# Reshaping a minibinder for a DUF488 protein

A tryptophan sits in a loop of the target, a DUF488 domain-containing protein from Microbacteriaceae, offering a broad aromatic ring to a potential partner. The same site holds a second tryptophan and several arginines and lysines.

The target sequence: MTTIHVKRIRDAADASDGTRILVNRLWPRGISKERAALTMWLKEITPSNELRKAYHGGELDADAFAAAYRGELEADDEARAEARVELRRLLAEHETVTLLFDAANTEFNHATVLREWILEGGLDATR

The starting minibinder, 94 residues long: SRDEGYTPEESRRLAEERTREVVRAIRRKIKSERERREIIRRAERILERLSGSARLIRDFFEAFMTTLEMIGDAEDLFELLEDTEEEVDRLEAQ

Predicted structure:
């Protein structure tokens, strides 16, 4: 059973992070590749630009954002499906995975939604 | 205003240096001539608009080069360019 953490990419990397996966669509400004110390940048698992802008712009509350993002995670398009395959592989191969994000709200963001979706079995229920 | 001890002149020279690096990198890695021209044009304009701030120049440059290096896809660069253009627009409107 894989332990899944969420963590700000701006926080220092630590060995306890295990496999470090960036789940931002864009590279976080001011972070070098060295500082990021990533195993993988899995941008296609992240919310679409449309959804991100709608939430950031105040058009959606947290519950509406979470529901919409879950719908995107389950989409059948090739890029999303490939990202799910990669994520399943990383979770199967490692004891600890850390989902790295760059968002102001550390208690709720797309990475926390992604973690909960995985823990609820959403990833295993998709292709 | 001052960014990490850079004068405005020094920031402008940094922008010029980073622009040359962006142009060289895009010419090497993006095969489509149409995409190369568009990416270069937009990146040059961004760096010119940021030329007064060493911090913003470095932040954009690092994100751009990392995106190009790790992905190398023109679509990902267009997403970064659009996001940055919007941010610069907001900064200039203040």
């Amino acid at each position: 059973m894989t332990t899944i953490h969420v963590k700000r990419i701006r926080d220092a990397a630590d060995a306890s992070d295990g496999t470090r996966i960036l789940v931002n669509r864009l590279w976080p400004r001011g972070i070098s590749k060295e500082r990021a110390a990533l195993t993988m940048w899995l941008k296609e698992i992240t919310p679409s630009n449309e959804l991100r802008k709608a939430y950031h712009g105040g058009e959606l509350d947290a519950d509406a954002f979470a529901a919409a993002y879950r719908g995107e995670l389950e989409a059948d398009d090739e890029a999303r499906a490939e990202a799910r395959v990669e994520l399943r592989r990383l979770l199967a191969e490692h004891e600890t995975v850390t989902l790295l994000f760059d968002a102001a709200n550390t208690e709720f963001n797309h990475a926390t939604v992604l973690r909960e979706w995985i823990l609820e079995g959403g990833l295993d229920a998709t292709r | 205003s001052r960014d990490e001890g850079y004068t405005p002149e020094e920031s402008r020279r940094l922008a010029e240096e980073r622009t040359r690096e962006v142009v060289r990198a895009i010419r090497r890695k993006i095969k489509s001539e149409r995409e190369r021209r568009e990416i270069i044009r937009r990146a040059e304009r961004i760096l010119e608009r940021l030329s007064g701030s060493a911090r913003l120049i470095r932040d954009f440059f690092e994100a751009f080069m990392t995106t190009l290096e790790m992905i190398g896809d023109a679509e990902d660069l267009f997403e970064l360019l659009e996001d940055t253009e919007e941010e610069v627009d907001r900064l200039e409107a203040q």

The target's loop tryptophans are Trp27 and Trp41, and the binder faces the site with its third and fourth helices. Each design below makes one replacement in the best design so far. All structures and outcomes are computed rather than measured, so they may be mistaken.

## E62W

Binder Glu62, on helix 3, rests against target Ser32 and hydrogen-bonds to its backbone. Is E62W likely to improve, impair or maintain binding?

Prediction: It likely impairs binding severely. The binder no longer settles into a reliable position. Tryptophan cannot accept a hydrogen bond as glutamate does, and its bulk may not fit beside the loop.

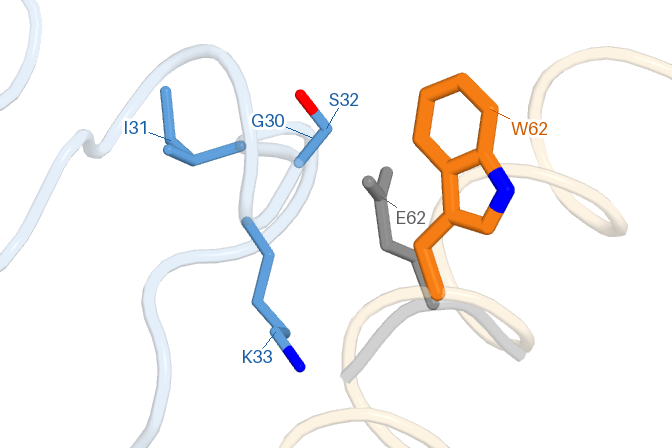
E62W, with the old side chain in gray, the new one in orange, and target Gly30, Ile31, Ser32 and Lys33 in blue. Here and below, any dashes link polar atoms that lie close in one sampled model; the text goes by what most predictions agree on, which may be fewer bonds.

## I71L

Binder Ile71, on helix 3, lies against target Trp41 and Lys43. Does I71L cost any predicted binding?

Prediction: No, it brings a large computed gain. Leu71 keeps the contact with Trp41 and gives up Lys43. The contacts alone do not explain the gain, though leucine's shape and greater preference for helices may help. I71L is carried forward.

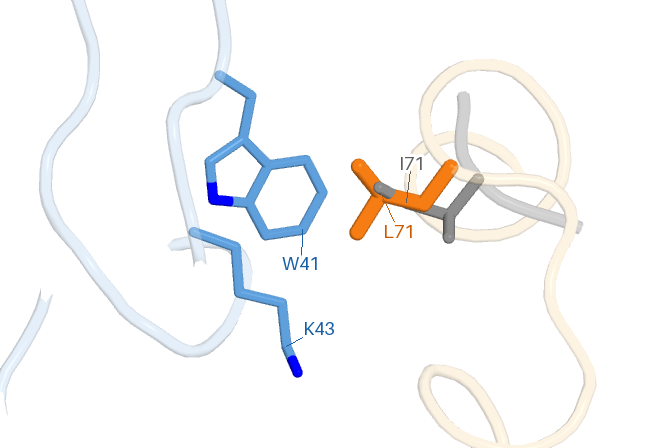
I71L beside target Trp41 and Lys43.

## T67V

In the best design so far, binder Thr67 on helix 3 touches target Trp41. Is T67V expected to improve recognition of the target?

Prediction: No, predicted recognition worsens sharply. Val67 still meets Trp41, but binder Met70 loses target Trp27, and binder Glu87 loses its salt bridge to target Arg29. Valine is close to threonine in shape, which suggests that the hydroxyl matters.

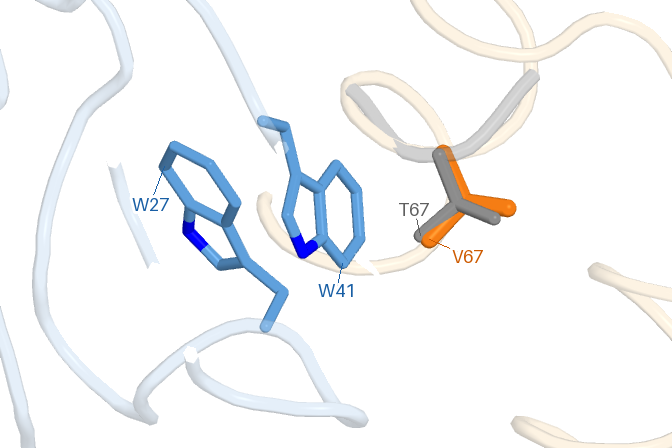
T67V with target Trp27 and Trp41.

## D83Y

Binder Asp83, on helix 4, touches target Leu26 and forms a salt bridge with target Arg29. Is D83Y likely to make the binder stickier?

Prediction: No, binding is likely about the same. Tyr83 keeps the Leu26 contact without the salt bridge, so the ring's packing may offset the lost charge pair. Asp83 stays.

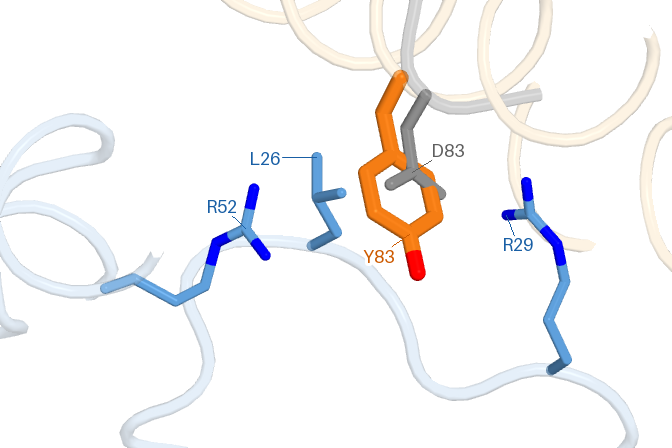
D83Y near target Leu26, Arg29 and Arg52.

## L71E

Binder Leu71 leans on target Trp41. Should we expect L71E to improve, impair or maintain binding?

Prediction: Expect much weaker binding. Glu71 only grazes target Lys43. Binder Glu79 picks up target Asn49 but loses its salt bridges to Arg25 and Lys43, while binder Glu87 parts from target Arg29. A carboxylate is probably a poor substitute for hydrocarbon against the tryptophan.

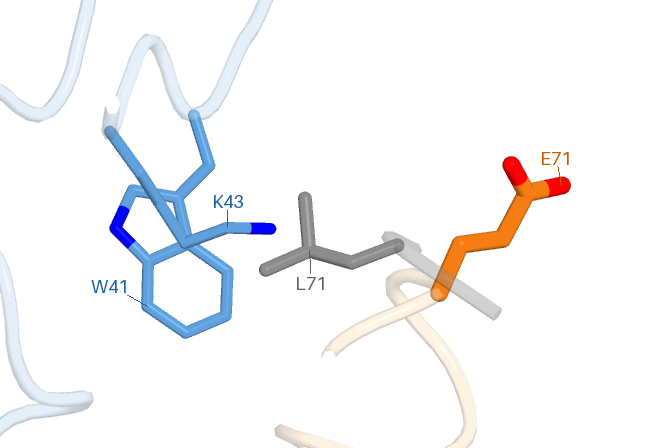
L71E beside target Trp41 and Lys43.

## A63E

The small binder residue Ala63, on helix 3, sits against target Trp27. Does A63E cost anything in modelled binding?

Prediction: Yes, the modelled loss is large. Glu63 keeps Trp27 and even adds a salt bridge to target Arg29, but binder Thr67 comes away from target Trp41. The longer side chain may shift the helix, costing more than the new pairing returns.

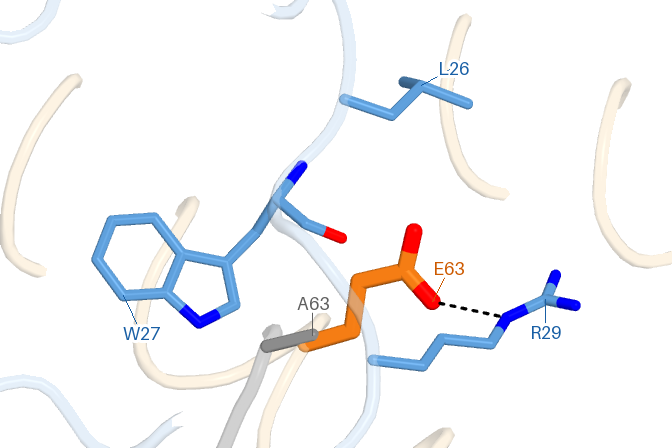
A63E with target Leu26, Trp27 and Arg29.

## T67S

Binder Thr67 contacts target Trp41, and serine would keep its hydroxyl while removing its methyl group. Does T67S confer better predicted recognition?

Prediction: No, recognition is predicted to be far worse. Ser67 merely brushes the tryptophans. Binder Met70 loses target Trp27 and Lys33, and binder Leu71 loses Trp41. New contacts from binder Asp76 to target Arg25 and binder Glu79 to target Asn49 do not compensate. Together with T67V, this suggests that both methyl and hydroxyl contribute.

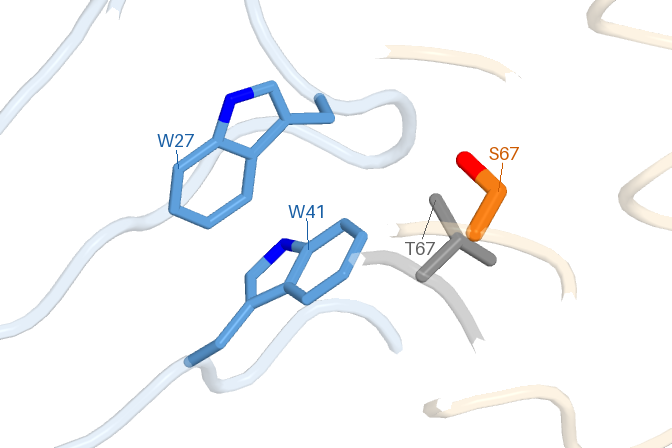
T67S with target Trp27 and Trp41.

## T67L

Leucine puts a larger, wholly nonpolar side chain where binder Thr67 meets target Trp41. Is T67L likely to make the binder stickier?

Prediction: No, it is likely far less sticky. No dependable bound arrangement emerges. Leucine lacks the hydroxyl and may also crowd a space that suits threonine.

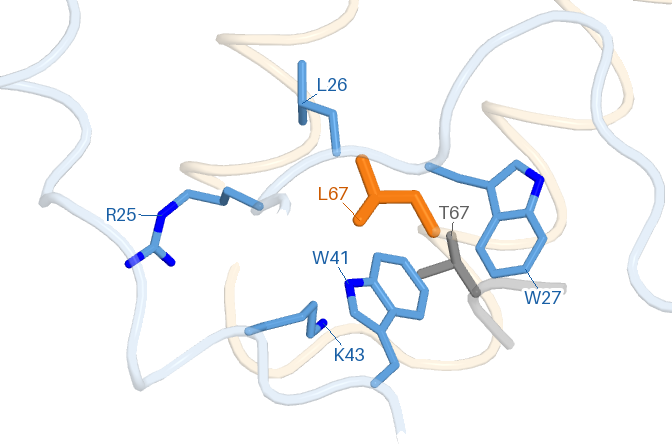
T67L among target Arg25, Leu26, Trp27, Trp41 and Lys43.

## M70Q

Binder Met70, on helix 3, reaches across target Trp27, Lys33 and Trp41. Is M70Q predicted to strengthen, weaken or preserve binding?

Prediction: It likely weakens binding greatly, and the binder's placement becomes uncertain. Glutamine has a similar length, but its polar amide is probably costly to bury between aromatic rings that suit methionine's sulfur and hydrocarbon.

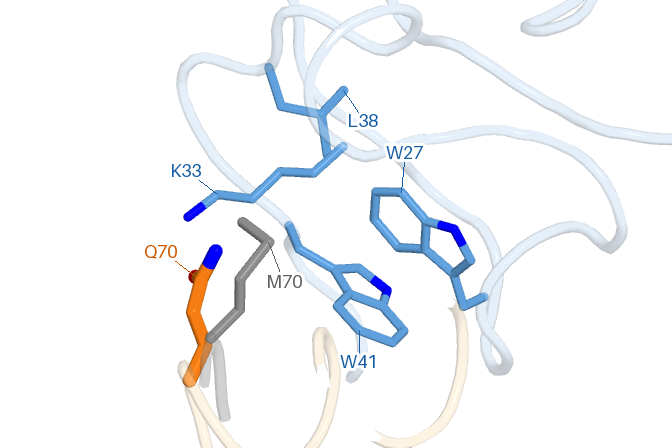
M70Q laid onto the earlier design's pose, with target Trp27, Lys33, Leu38 and Trp41.

## E69S

Binder Glu69, on helix 3, forms a salt bridge with target Lys33. Is E69S expected to cost any binding?

Prediction: Yes, a great deal of predicted binding is lost. Ser69 hardly reaches Lys33. Serine is short and neutral, so the missing charge pair is the simplest explanation.

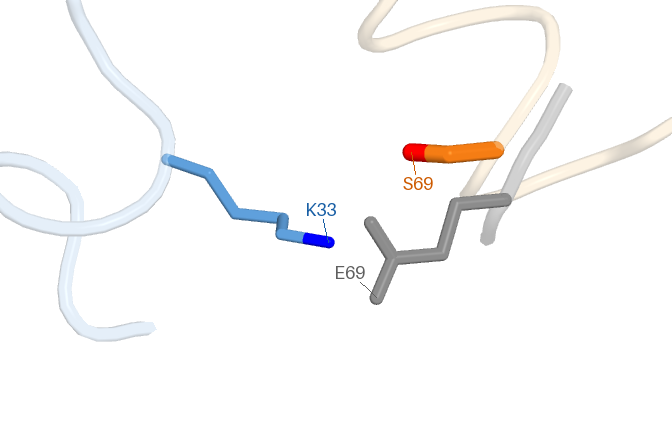
E69S beside target Lys33.

## E79D

Binder Glu79, on helix 4, makes salt bridges to target Arg25 and Lys43. Does E79D improve computed recognition of the target?

Prediction: No, computed recognition is essentially unaffected. Asp79 keeps these bridges and adds a hydrogen bond to target Asn49. Charge seems to matter more than exact length here. Glu79 stays.

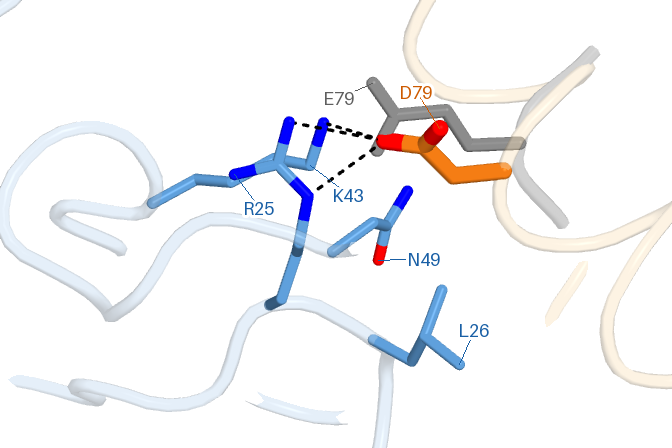
E79D with target Arg25, Leu26, Lys43 and Asn49.

## L71F

Phenylalanine brings an aromatic ring to the spot where binder Leu71 touches target Trp41. Is L71F likely to make the binder stickier?

Prediction: No, it is likely less sticky. Phe71 contacts both Trp41 and target Lys43, but binder Met70 loses target Lys33. The bigger ring may preserve nonpolar packing while nudging its neighbor out of place.

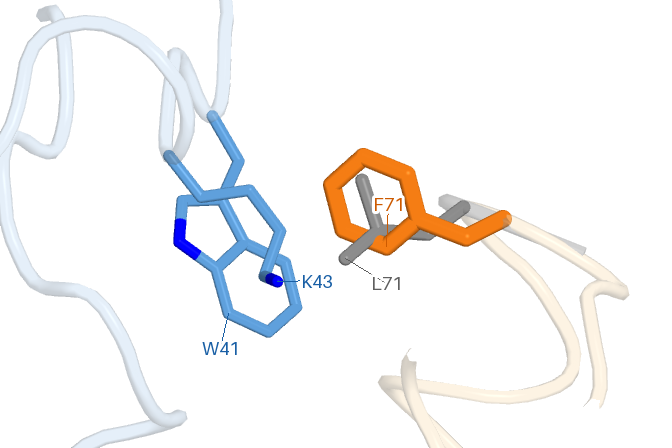
L71F beside target Trp41 and Lys43.

## L71N

Asparagine is a polar side chain that branches much like binder Leu71, which rests on target Trp41. Is L71N likely to improve, impair or maintain binding?

Prediction: It likely impairs binding heavily. Asn71 just skims target Lys43. Binder Ala63 and Met70 lose target Trp27, and binder Thr67 loses Trp41. Meanwhile, binder Asp76 gains target Arg25, and binder Glu79 gains target Asn49 and Lys53. As with T67S, extra polar contacts seem unable to replace packing against the tryptophans.

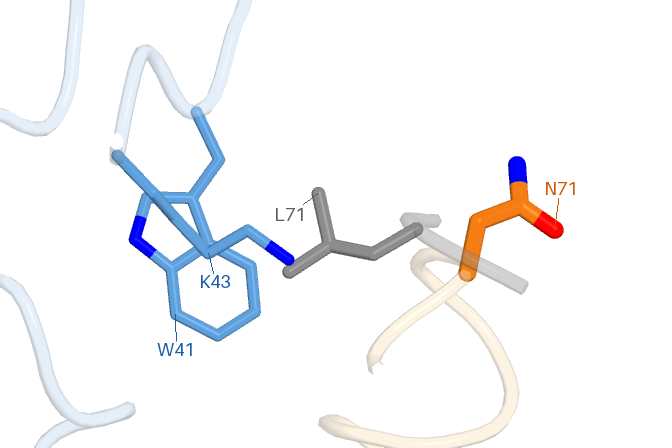
L71N beside target Trp41 and Lys43.

## T66D

Binder Thr66, on helix 3, lies against target Trp27. Does T66D carry a cost in predicted binding?

Prediction: Yes, the predicted cost is steep. The complex has no trustworthy geometry from which to read contacts. Aspartate probably pays heavily for shedding water beside the ring, and it is also a poor helix former.

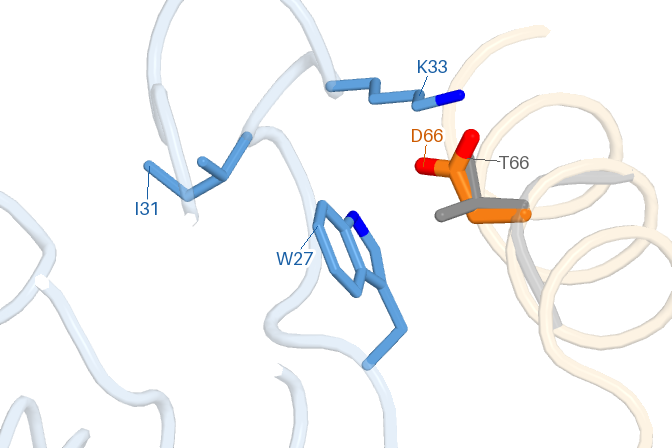
T66D laid onto the earlier design's pose, with target Trp27, Ile31 and Lys33.

## E79R

Binder Glu79 pairs with target Arg25 and Lys43, and arginine is longer and opposite in charge. Is E79R expected to improve recognition?

Prediction: No, recognition is expected to worsen greatly. The binder cannot be placed with confidence. Attraction to the target's positive side chains probably turns into repulsion, which fits the tolerance for aspartate here.

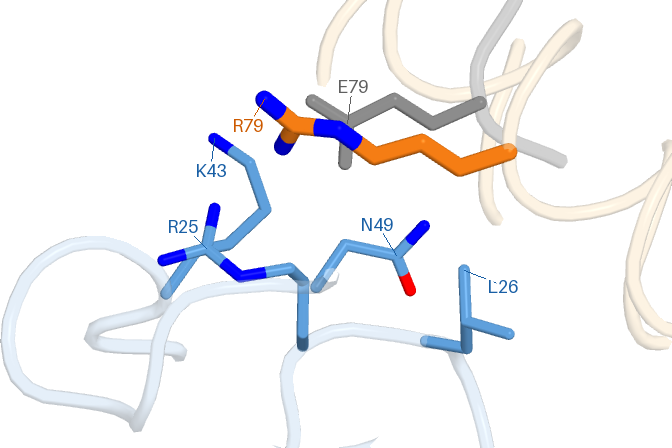
E79R with target Arg25, Leu26, Lys43 and Asn49.

## T66I

Binder Thr66 touches target Trp27, and isoleucine keeps its branching while exchanging the hydroxyl for more hydrocarbon. Is T66I likely to make the binder stickier?

Prediction: Yes, it is likely stickier. Ile66 contacts target Lys33 as well as Trp27, and binder Asp59 now meets target Arg29. The added nonpolar surface plausibly covers the ring and the lysine's carbon chain, a setting that would also disfavor aspartate. T66I is carried forward alongside I71L.

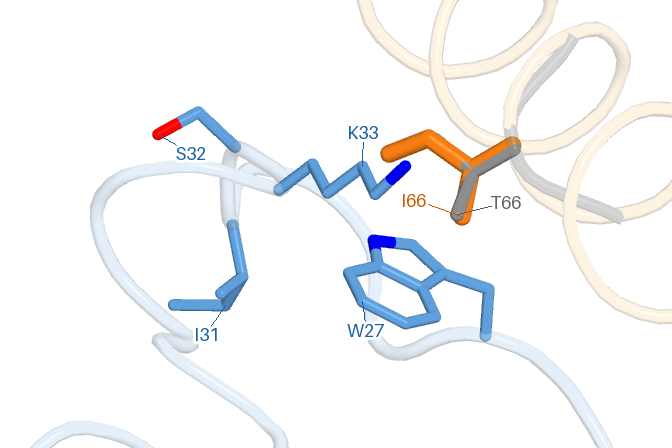
T66I with target Trp27, Ile31, Ser32 and Lys33.

## L80W

Binder Leu80, on helix 4, makes only glancing contact with target Leu26 and Arg29. Should we expect L80W to improve, impair or maintain binding?

Prediction: Expect binding to be strongly impaired. No convincing complex forms, so there are no contacts to explain the result. Tryptophan may crowd the target loop or disturb the binder's own helix packing.

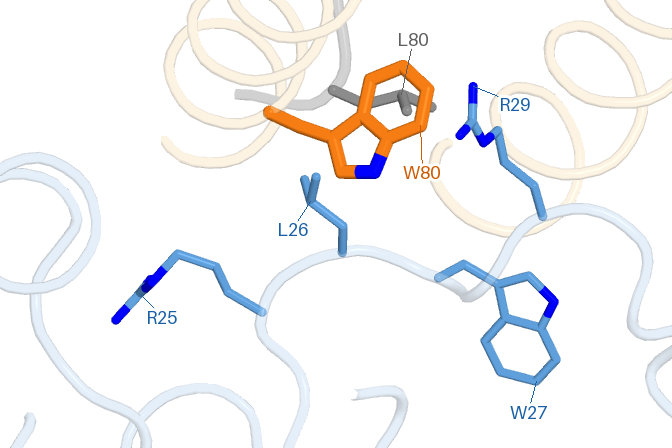
L80W near target Arg25, Leu26, Trp27 and Arg29.

## The final design: T66I/I71L

The best design overall is T66I/I71L. It is predicted to bind far better than the starting minibinder, and its interface is modelled with confidence.

The final sequence: SRDEGYTPEESRRLAEERTREVVRAIRRKIKSERERREIIRRAERILERLSGSARLIRDFFEAFMITLEMLGDAEDLFELLEDTEEEVDRLEAQ

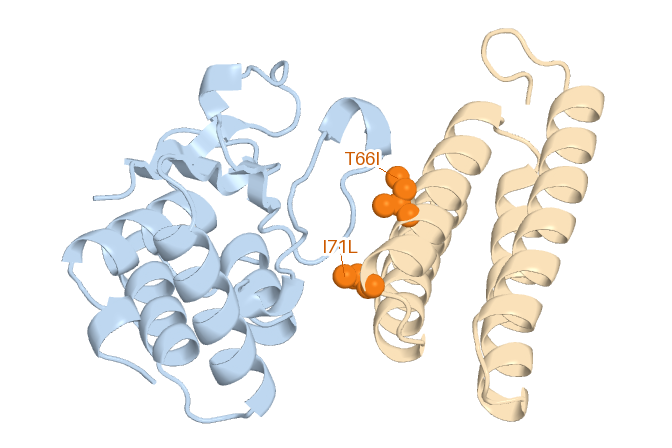
The whole final complex, with the target in pale blue, the binder in pale orange and the T66I/I71L side chains as orange spheres.

## What this target wants from a binder

The predictions favor a closely fitted, mostly nonpolar face on helix 3. Binder Ala63 and Ile66 cover target Trp27, binder Thr67 and Leu71 cover target Trp41, and binder Met70 spans the rings. Among the residues tried, the preferences are a small side chain at 63, a branched hydrophobic one at 66, threonine specifically at 67, flexible methionine at 70 and leucine at 71.

Around that patch, they favor acidic binder residues: Glu62 by target Ser32, Glu69 opposite target Lys33, and glutamate or aspartate at 79 facing target Arg25 and Lys43. Binder Asp76, Glu86 and Glu87 also pair with target Lys43, Lys53 and Arg29, respectively, though no replacement tests them. Binder position 83 accepts either aspartate or tyrosine.

The predictions argue against acidic residues at binder positions 63, 66 and 71, amides at 70 and 71, positive charge at 79, and tryptophan at 62 or 80. Every design that gains a salt bridge while losing contact with a target tryptophan is predicted to bind far worse, so that packing is the first thing to preserve.